# Side chains at the interface between a minibinder and FtrA

Target, the transcriptional activator FtrA from Listeria fleischmannii (possibly a single domain): MAKLNRFEPIIATPNRPGYIEFAPAASLEDSVRCFWMSKEDKNFPGNNWVIPDLCADIIFRIDRQTGRILEQFFVAPSDQLFLGKENPDGEFTFGMRFFMWEVSRFVRPGFRMAVNGVYDAEEAFEGFAELSRTKLAEATNVMEIKAILEQFFIQKEKLVRHDAFLNGIDFLLAEQNRNQDVVTHTAVSRRQLERLFKTNMGVTPKQAANLIRFQKVWRDIYFGKASSLADLAAKHAFVDQAHLTHQFKRYAGVTPFEMQQKFAKDVAFLQSKF

Starting binder, 68 residues: SEDEAWFIRQLMRLGFSEEEAEEILETSGSKDEILELVEEYRENPDDEELFDEIFDLIFEAVEEYFKR

Predicted starting complex, target first:
Amino acid sequence: MAKLNRFEPIIATPNRPGYIEFAPAASLEDSVRCFWMSKEDKNFPGNNWVIPDLCADIIFRIDRQTGRILEQFFVAPSDQLFLGKENPDGEFTFGMRFFMWEVSRFVRPGFRMAVNGVYDAEEAFEGFAELSRTKLAEATNVMEIKAILEQFFIQKEKLVRHDAFLNGIDFLLAEQNRNQDVVTHTAVSRRQLERLFKTNMGVTPKQAANLIRFQKVWRDIYFGKASSLADLAAKHAFVDQAHLTHQFKRYAGVTPFEMQQKFAKDVAFLQSKF
Amino acid sequence: SEDEAWFIRQLMRLGFSEEEAEEILETSGSKDEILELVEEYRENPDDEELFDEIFDLIFEAVEEYFKR
């Protein structure tokens, strides 16, 4: 599997104050996008957008004073923007973020996650209930939680996945600017490929392709790599600017222009931090 | 100093080593503000709002360290 050119999805505002990512252990790098911690920053204009980020997360609410876990849950990948809730005072959030195409390796056999679903972590991962009652219950800081989770998932028996699913994912990650049907690059029928994608990620191959393209557009806008929306549409194989805008709004609930206007404020805030 | 030691302990409670915690404090652009608030908090340890303000500075210091 090609690791070197791997697409790295982002949250809505990865450079915002109050958000930090940590690298996973090397043996998990192909499956785990990052660990992260997050808090509300009272001086940063409210950006509570949660966009489709091609990831599934185990999320922990942590008491600031004790470092202890107050609540934990598993969040399936999303296909639409949500407005996140502010953390209660005296808390912050820590998470383990899996690539959506890799998380099926770790879930219990027969677990079916739905897009936008929220679950108890104990339902999704075999042995997690005992981990939670023992090692996680004793943890008093996020690096300890990170180490416990890494050990648990490194040692976990991973589900074997069908070659056609793996080939389909490799194609979609490599072929982002093409309009080709992913089925033509697999050895299985469309119906079988759709079943494999639904089982592993809760979406069809077409839906996955569109989510990947959305993420790449979001990333280009956020990092200021678009000279115009027309150029961006051409870069990502949209028919035209109107097609890009329509597809973008489907997932983000706002236009690319509205996103750009919001980030103008974020850039000014970030520059004033220094 | 006692204020520096207290702050380093809070970073270690987030899971950083003592060496990392020392580097985080030393490279923070807000070191003087941090220590001033820590002194005030140590004199008023039941002040939850002041603790949250210090925690925000702890988080910012960690953020500066890892994003630089």

The site on FtrA comprised a loop from Pro14 to Gly18, a strand surface including Ile20, Phe22, Met37 and Phe92, the loop residues Lys39 and Arg64, and a helical patch at Met143. Binder helix 4 lay across most of it, while helix 1 and the following loop reached Met143.

Every structure and outcome here was computed, and none was confirmed by experiment. Each trial was compared with the parent sequence, meaning the best design up to that point.

## Helix 1 and the far end of helix 4

In trial 1, putting p.Met12Arg + p.Phe59Tyr + p.Lys67His into the binder made predicted affinity fall sharply. In the parent, Met12 had grazed target Asn141, Lys67 had hydrogen-bonded to the backbone of target Tyr19, and Phe59 had rested against target Gly18, Ile20, Met37, Ser38 and Lys39. The variant could not be placed reliably on FtrA. A hydroxyl at the enclosed position 59 may have been costly, but no single substitution could be blamed.

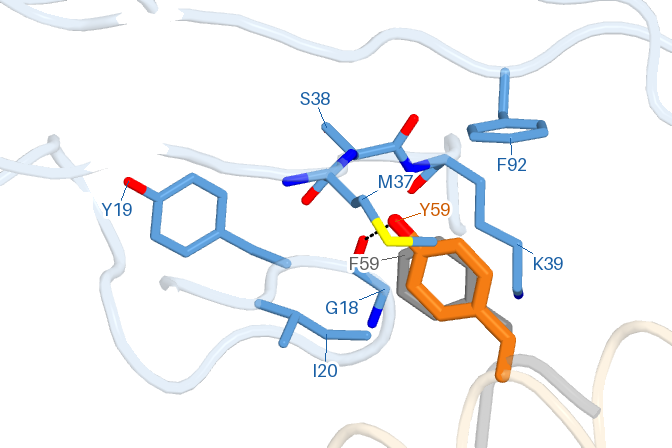
Position 59 in p.Phe59Tyr, with the old side chain gray, the new one orange, and target residues including Ile20, Met37 and Lys39 blue. These views use one predicted model apiece and draw its polar contacts as dashes; the text follows the consensus of the predictions, so the two can differ.

Trial 2 placed p.Leu14Tyr in helix 1, likely giving a poorer binder than the parent sequence. Leu14 had formed a backbone-to-backbone hydrogen bond with target Met143, and the variant had no dependable bound arrangement. Tyrosine has the same backbone groups, so its larger ring may have prevented the close approach that this bond requires.

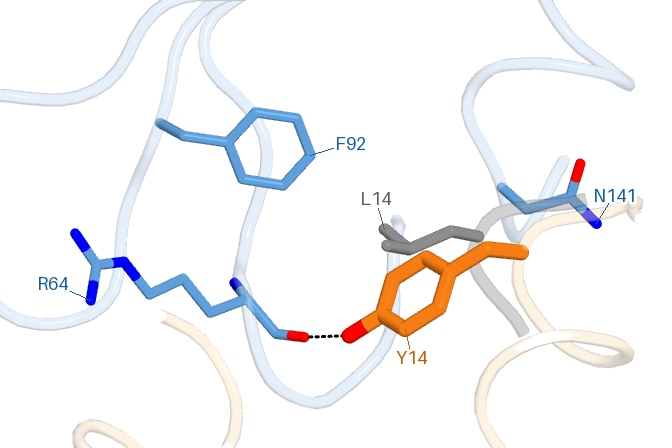
The p.Leu14Tyr substitution with target Arg64, Phe92 and Asn141.

For predicted binding, p.Glu63Lys in trial 3 was beneficial. Binder Glu63 had lain against target Pro17 and Ile20 and hydrogen-bonded to the Gly18 backbone. Lys63 instead bonded to the backbones of Asn15, Arg16 and Tyr19 and leaned on Tyr19. Its long, amine-tipped side chain probably suited the loop's carbonyl oxygens. Elsewhere, binder Leu14 gained a backbone bond to target Val142, while binder Asp56 lost its salt bridge to target Arg64. This variant became the parent.

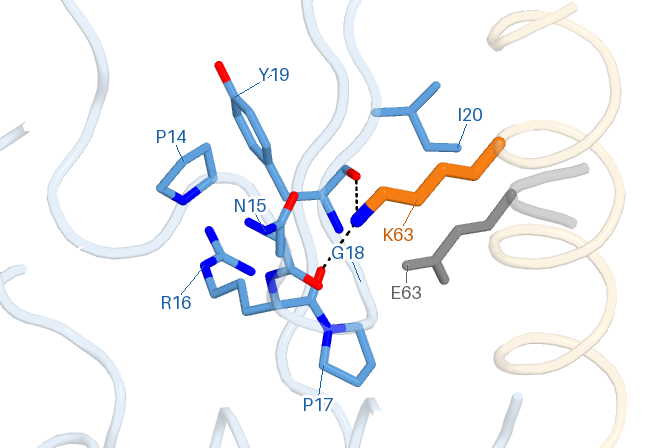
The p.Glu63Lys substitution beside the target stretch from Pro14 to Ile20.

## Helix 4 along Arg64, Lys39 and Asp41

The binder carrying p.Phe51Ala, trial 4, was predicted to underperform the parent sequence. Phe51 had packed against target Arg64, which alanine scarcely reached. Arginine offers a broad, flat surface to an aromatic ring, and a methyl group presumably covered too little of it.

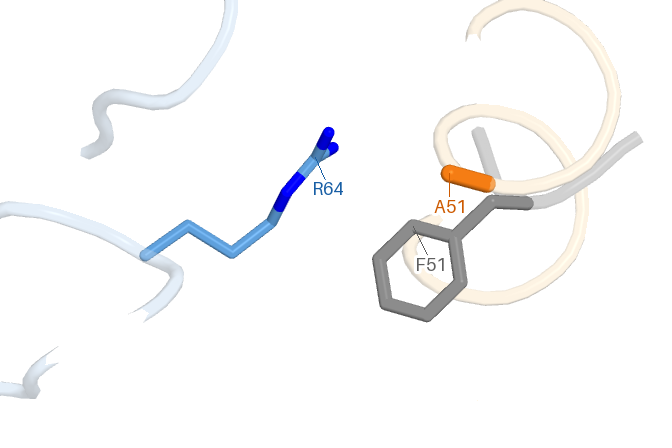
The p.Phe51Ala substitution with target Arg64.

In trial 5, the predicted binding of p.Glu60Asp was judged about equivalent, and the parent was retained. Binder Glu60 had touched target Pro17 and hydrogen-bonded to the Gly18 backbone. The shorter aspartate gave up both interactions but remained near the like-charged target Asp41. The lost contacts apparently contributed little.

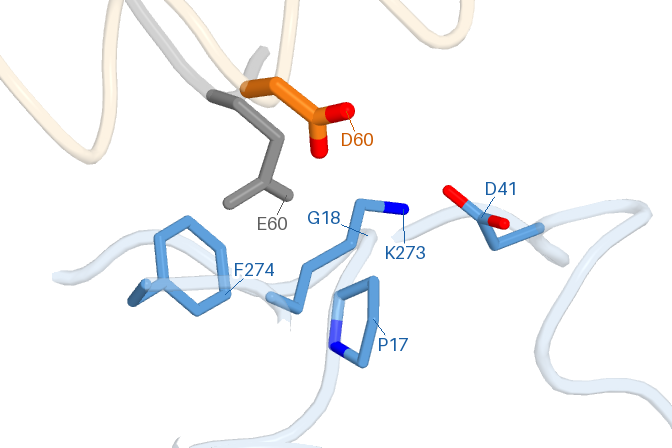
The p.Glu60Asp substitution with target residues including Pro17, Gly18 and Asp41.

With p.Asp56Gln in trial 6, predicted affinity fell. Binder Asp56 had formed a salt bridge with target Lys39 while sitting close to target Asp41. Neutral glutamine removed both the attraction and the repulsion, and only brushed nearby residues. The attraction seemed to have mattered more.

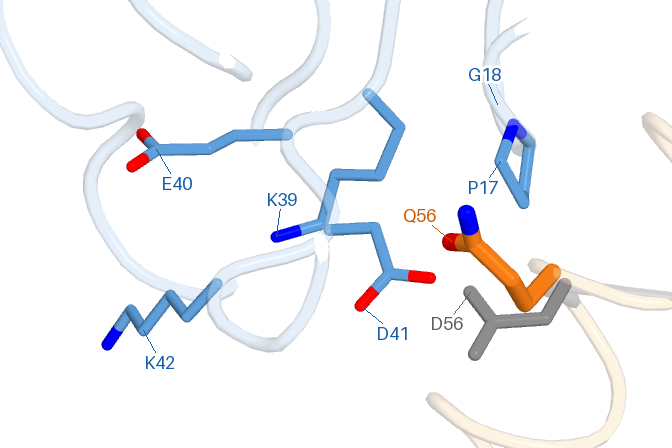
The p.Asp56Gln substitution with target residues including Lys39, Glu40 and Asp41.

Trial 7 reversed that charge with p.Asp56Arg, likely giving a weaker binder than the parent sequence. Arg56 formed a salt bridge with target Asp41, and binder Asp52 took over the pairing with Lys39, but binder Leu14 lost its backbone bond to Val142. Together, trials 6 and 7 suggested that a short acid facing Lys39 fitted best here: a new salt bridge did not guarantee a better interface.

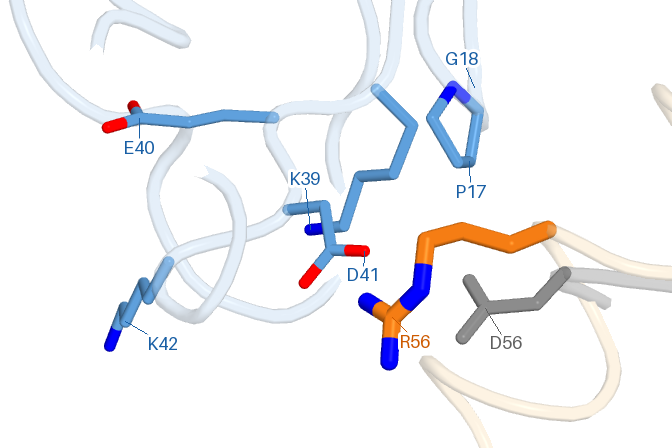
The p.Asp56Arg substitution with target residues including Lys39, Asp41 and Lys42.

## The Phe92 and Met143 surfaces and their surroundings

For computed binding, p.Phe55Gln in trial 8 was very harmful. Binder Phe55 had nestled against target Lys39, Arg64 and Phe92, and with glutamine no convincing complex emerged. Lysine and arginine have hydrocarbon stems, so this patch probably wanted a nonpolar ring despite its charges.

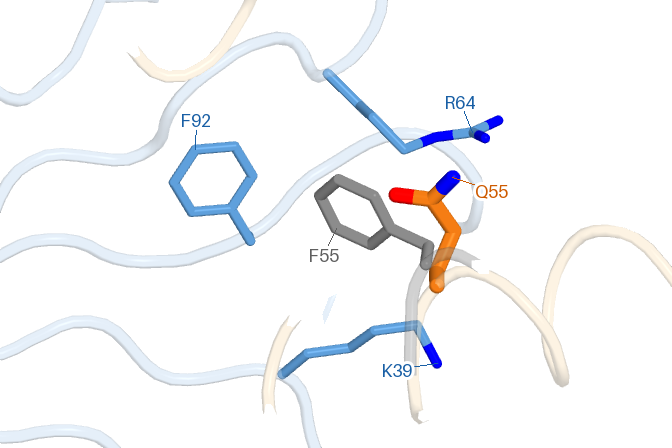
The p.Phe55Gln substitution with target Lys39, Arg64 and Phe92.

The binder carrying p.Phe16Leu, trial 9, fell far short of the parent sequence in predicted binding. From the loop after helix 1, Phe16 had pressed on target Met143, whereas leucine made only glancing contact. Methionine often packs well against aromatic rings, and hydrophobicity alone seemed insufficient.

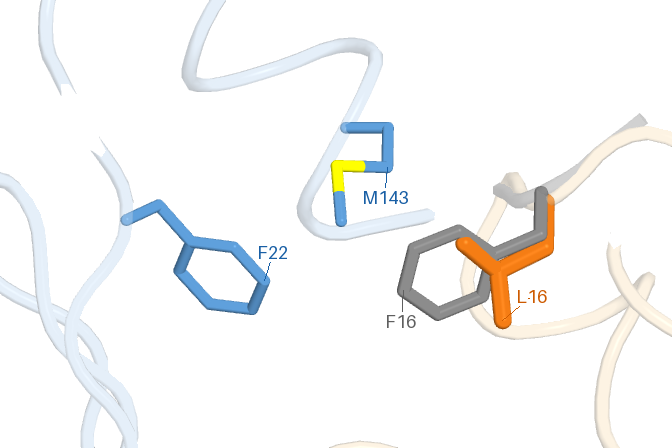
The p.Phe16Leu substitution with target Phe22 and Met143.

In trial 10, the modelled binding of p.Glu53Tyr was judged much worse. Neither residue at this helix 4 position touched FtrA consistently, and the only contacts lost were like-charge approaches to target Asp41. The contacts did not explain the result.

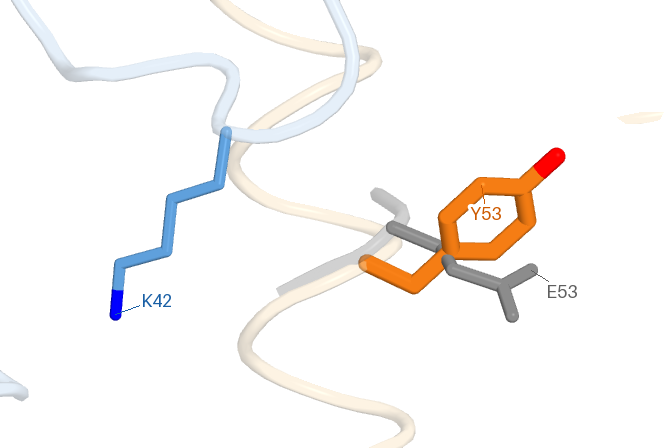
The p.Glu53Tyr substitution with target Lys42.

When trial 11 put p.Phe55Val into the binder, predicted affinity dropped steeply. As with glutamine, no reliable complex was obtained. Valine is nonpolar, so polarity could not account for both results. Position 55 more likely needed the size and flat shape of a ring to span target Lys39, Arg64 and Phe92.

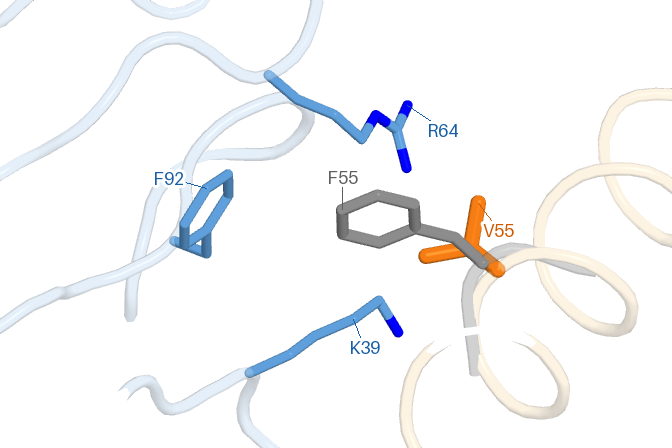
The p.Phe55Val substitution with target Lys39, Arg64 and Phe92.

## The rim of the interface

Trial 12 introduced p.Phe66Val near the end of helix 4, likely giving a better binder than the parent sequence. Both side chains packed against target Phe22, so a ring appeared unnecessary here. Binder Glu60 also ceased to approach target Asp41, but that had happened in poorer variants too, leaving the gain without a clear explanation. The substitution was carried forward.

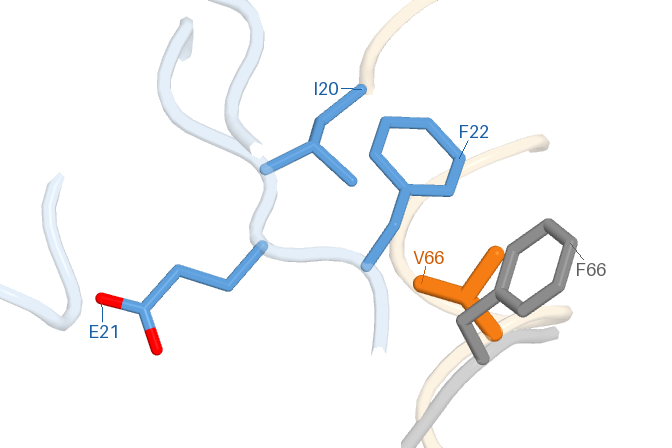
The p.Phe66Val substitution with target Ile20, Glu21 and Phe22.

For predicted binding, p.Asp46Gly + p.Phe51Tyr + p.Glu60Val in trial 13 was beneficial. Binder loop position 46 had no lasting target contact before or after. Tyr51 kept a ring against target Arg64, and Val60 lightly touched target Pro17, replacing a glutamate that by then had no stable partner. Binder Lys63 gained a bond to the target Pro14 backbone, while binder Phe59 lost contact with target Phe92. All three substitutions entered the parent, with their individual contributions unresolved.

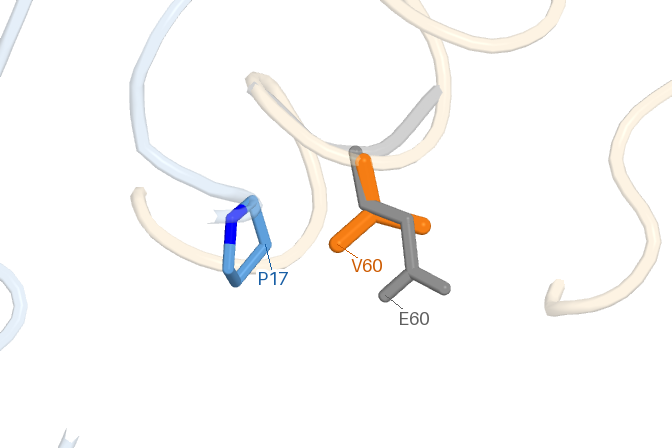
The p.Glu60Val substitution with target Pro17.

The binder carrying p.Arg9Lys, trial 14, roughly matched the parent sequence in predicted binding and was not adopted. This helix 1 substitution preserved the charge, and neither side chain engaged FtrA steadily.

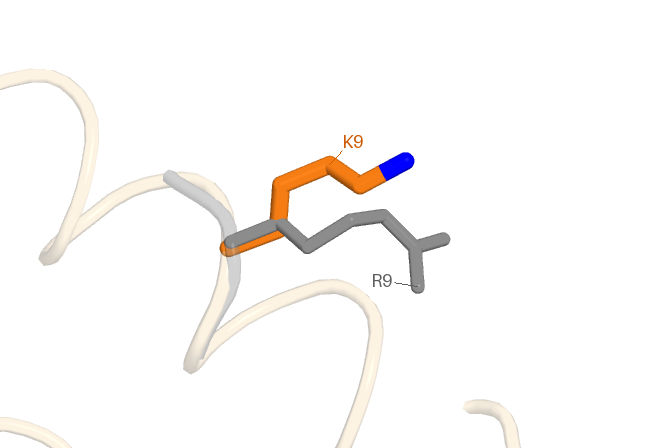
Close-up of p.Arg9Lys, with no target residue near enough to be drawn.

## The assembled interface

The best design came from trial 13 and carried p.Asp46Gly + p.Phe51Tyr + p.Glu60Val + p.Glu63Lys + p.Phe66Val. Its predicted binding far exceeded that of the starting binder, and its interface was modelled with confidence.

Final binder: SEDEAWFIRQLMRLGFSEEEAEEILETSGSKDEILELVEEYRENPGDEELYDEIFDLIFVAVKEYVKR

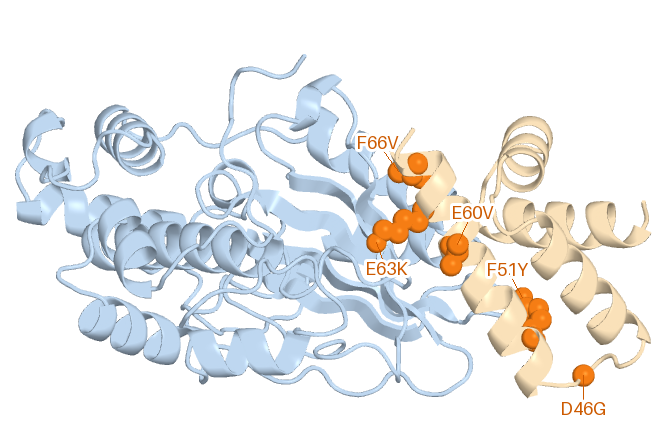
The final complex, with the target pale blue, the binder pale orange, and side chains that differ from the start as orange spheres.

The predictions favored aromatic binder residues at three positions: Phe55 against target Lys39, Arg64 and Phe92, Phe16 against Met143, and phenylalanine or tyrosine at 51 against Arg64. They also favored binder Leu14 near target Val142 and Met143, Asp56 opposite Lys39, and Lys63 bonding to the backbone at Pro14, Arg16 and Tyr19. A compact valine at 66 suited target Phe22, and position 60 was tolerant. Binder Phe59 remained central to the packing, though it was never varied alone.

The changes to avoid, by these predictions, were removing the rings at 16, 51 or 55, neutralizing or reversing the charge at 56, and placing tyrosine at 14 or 53.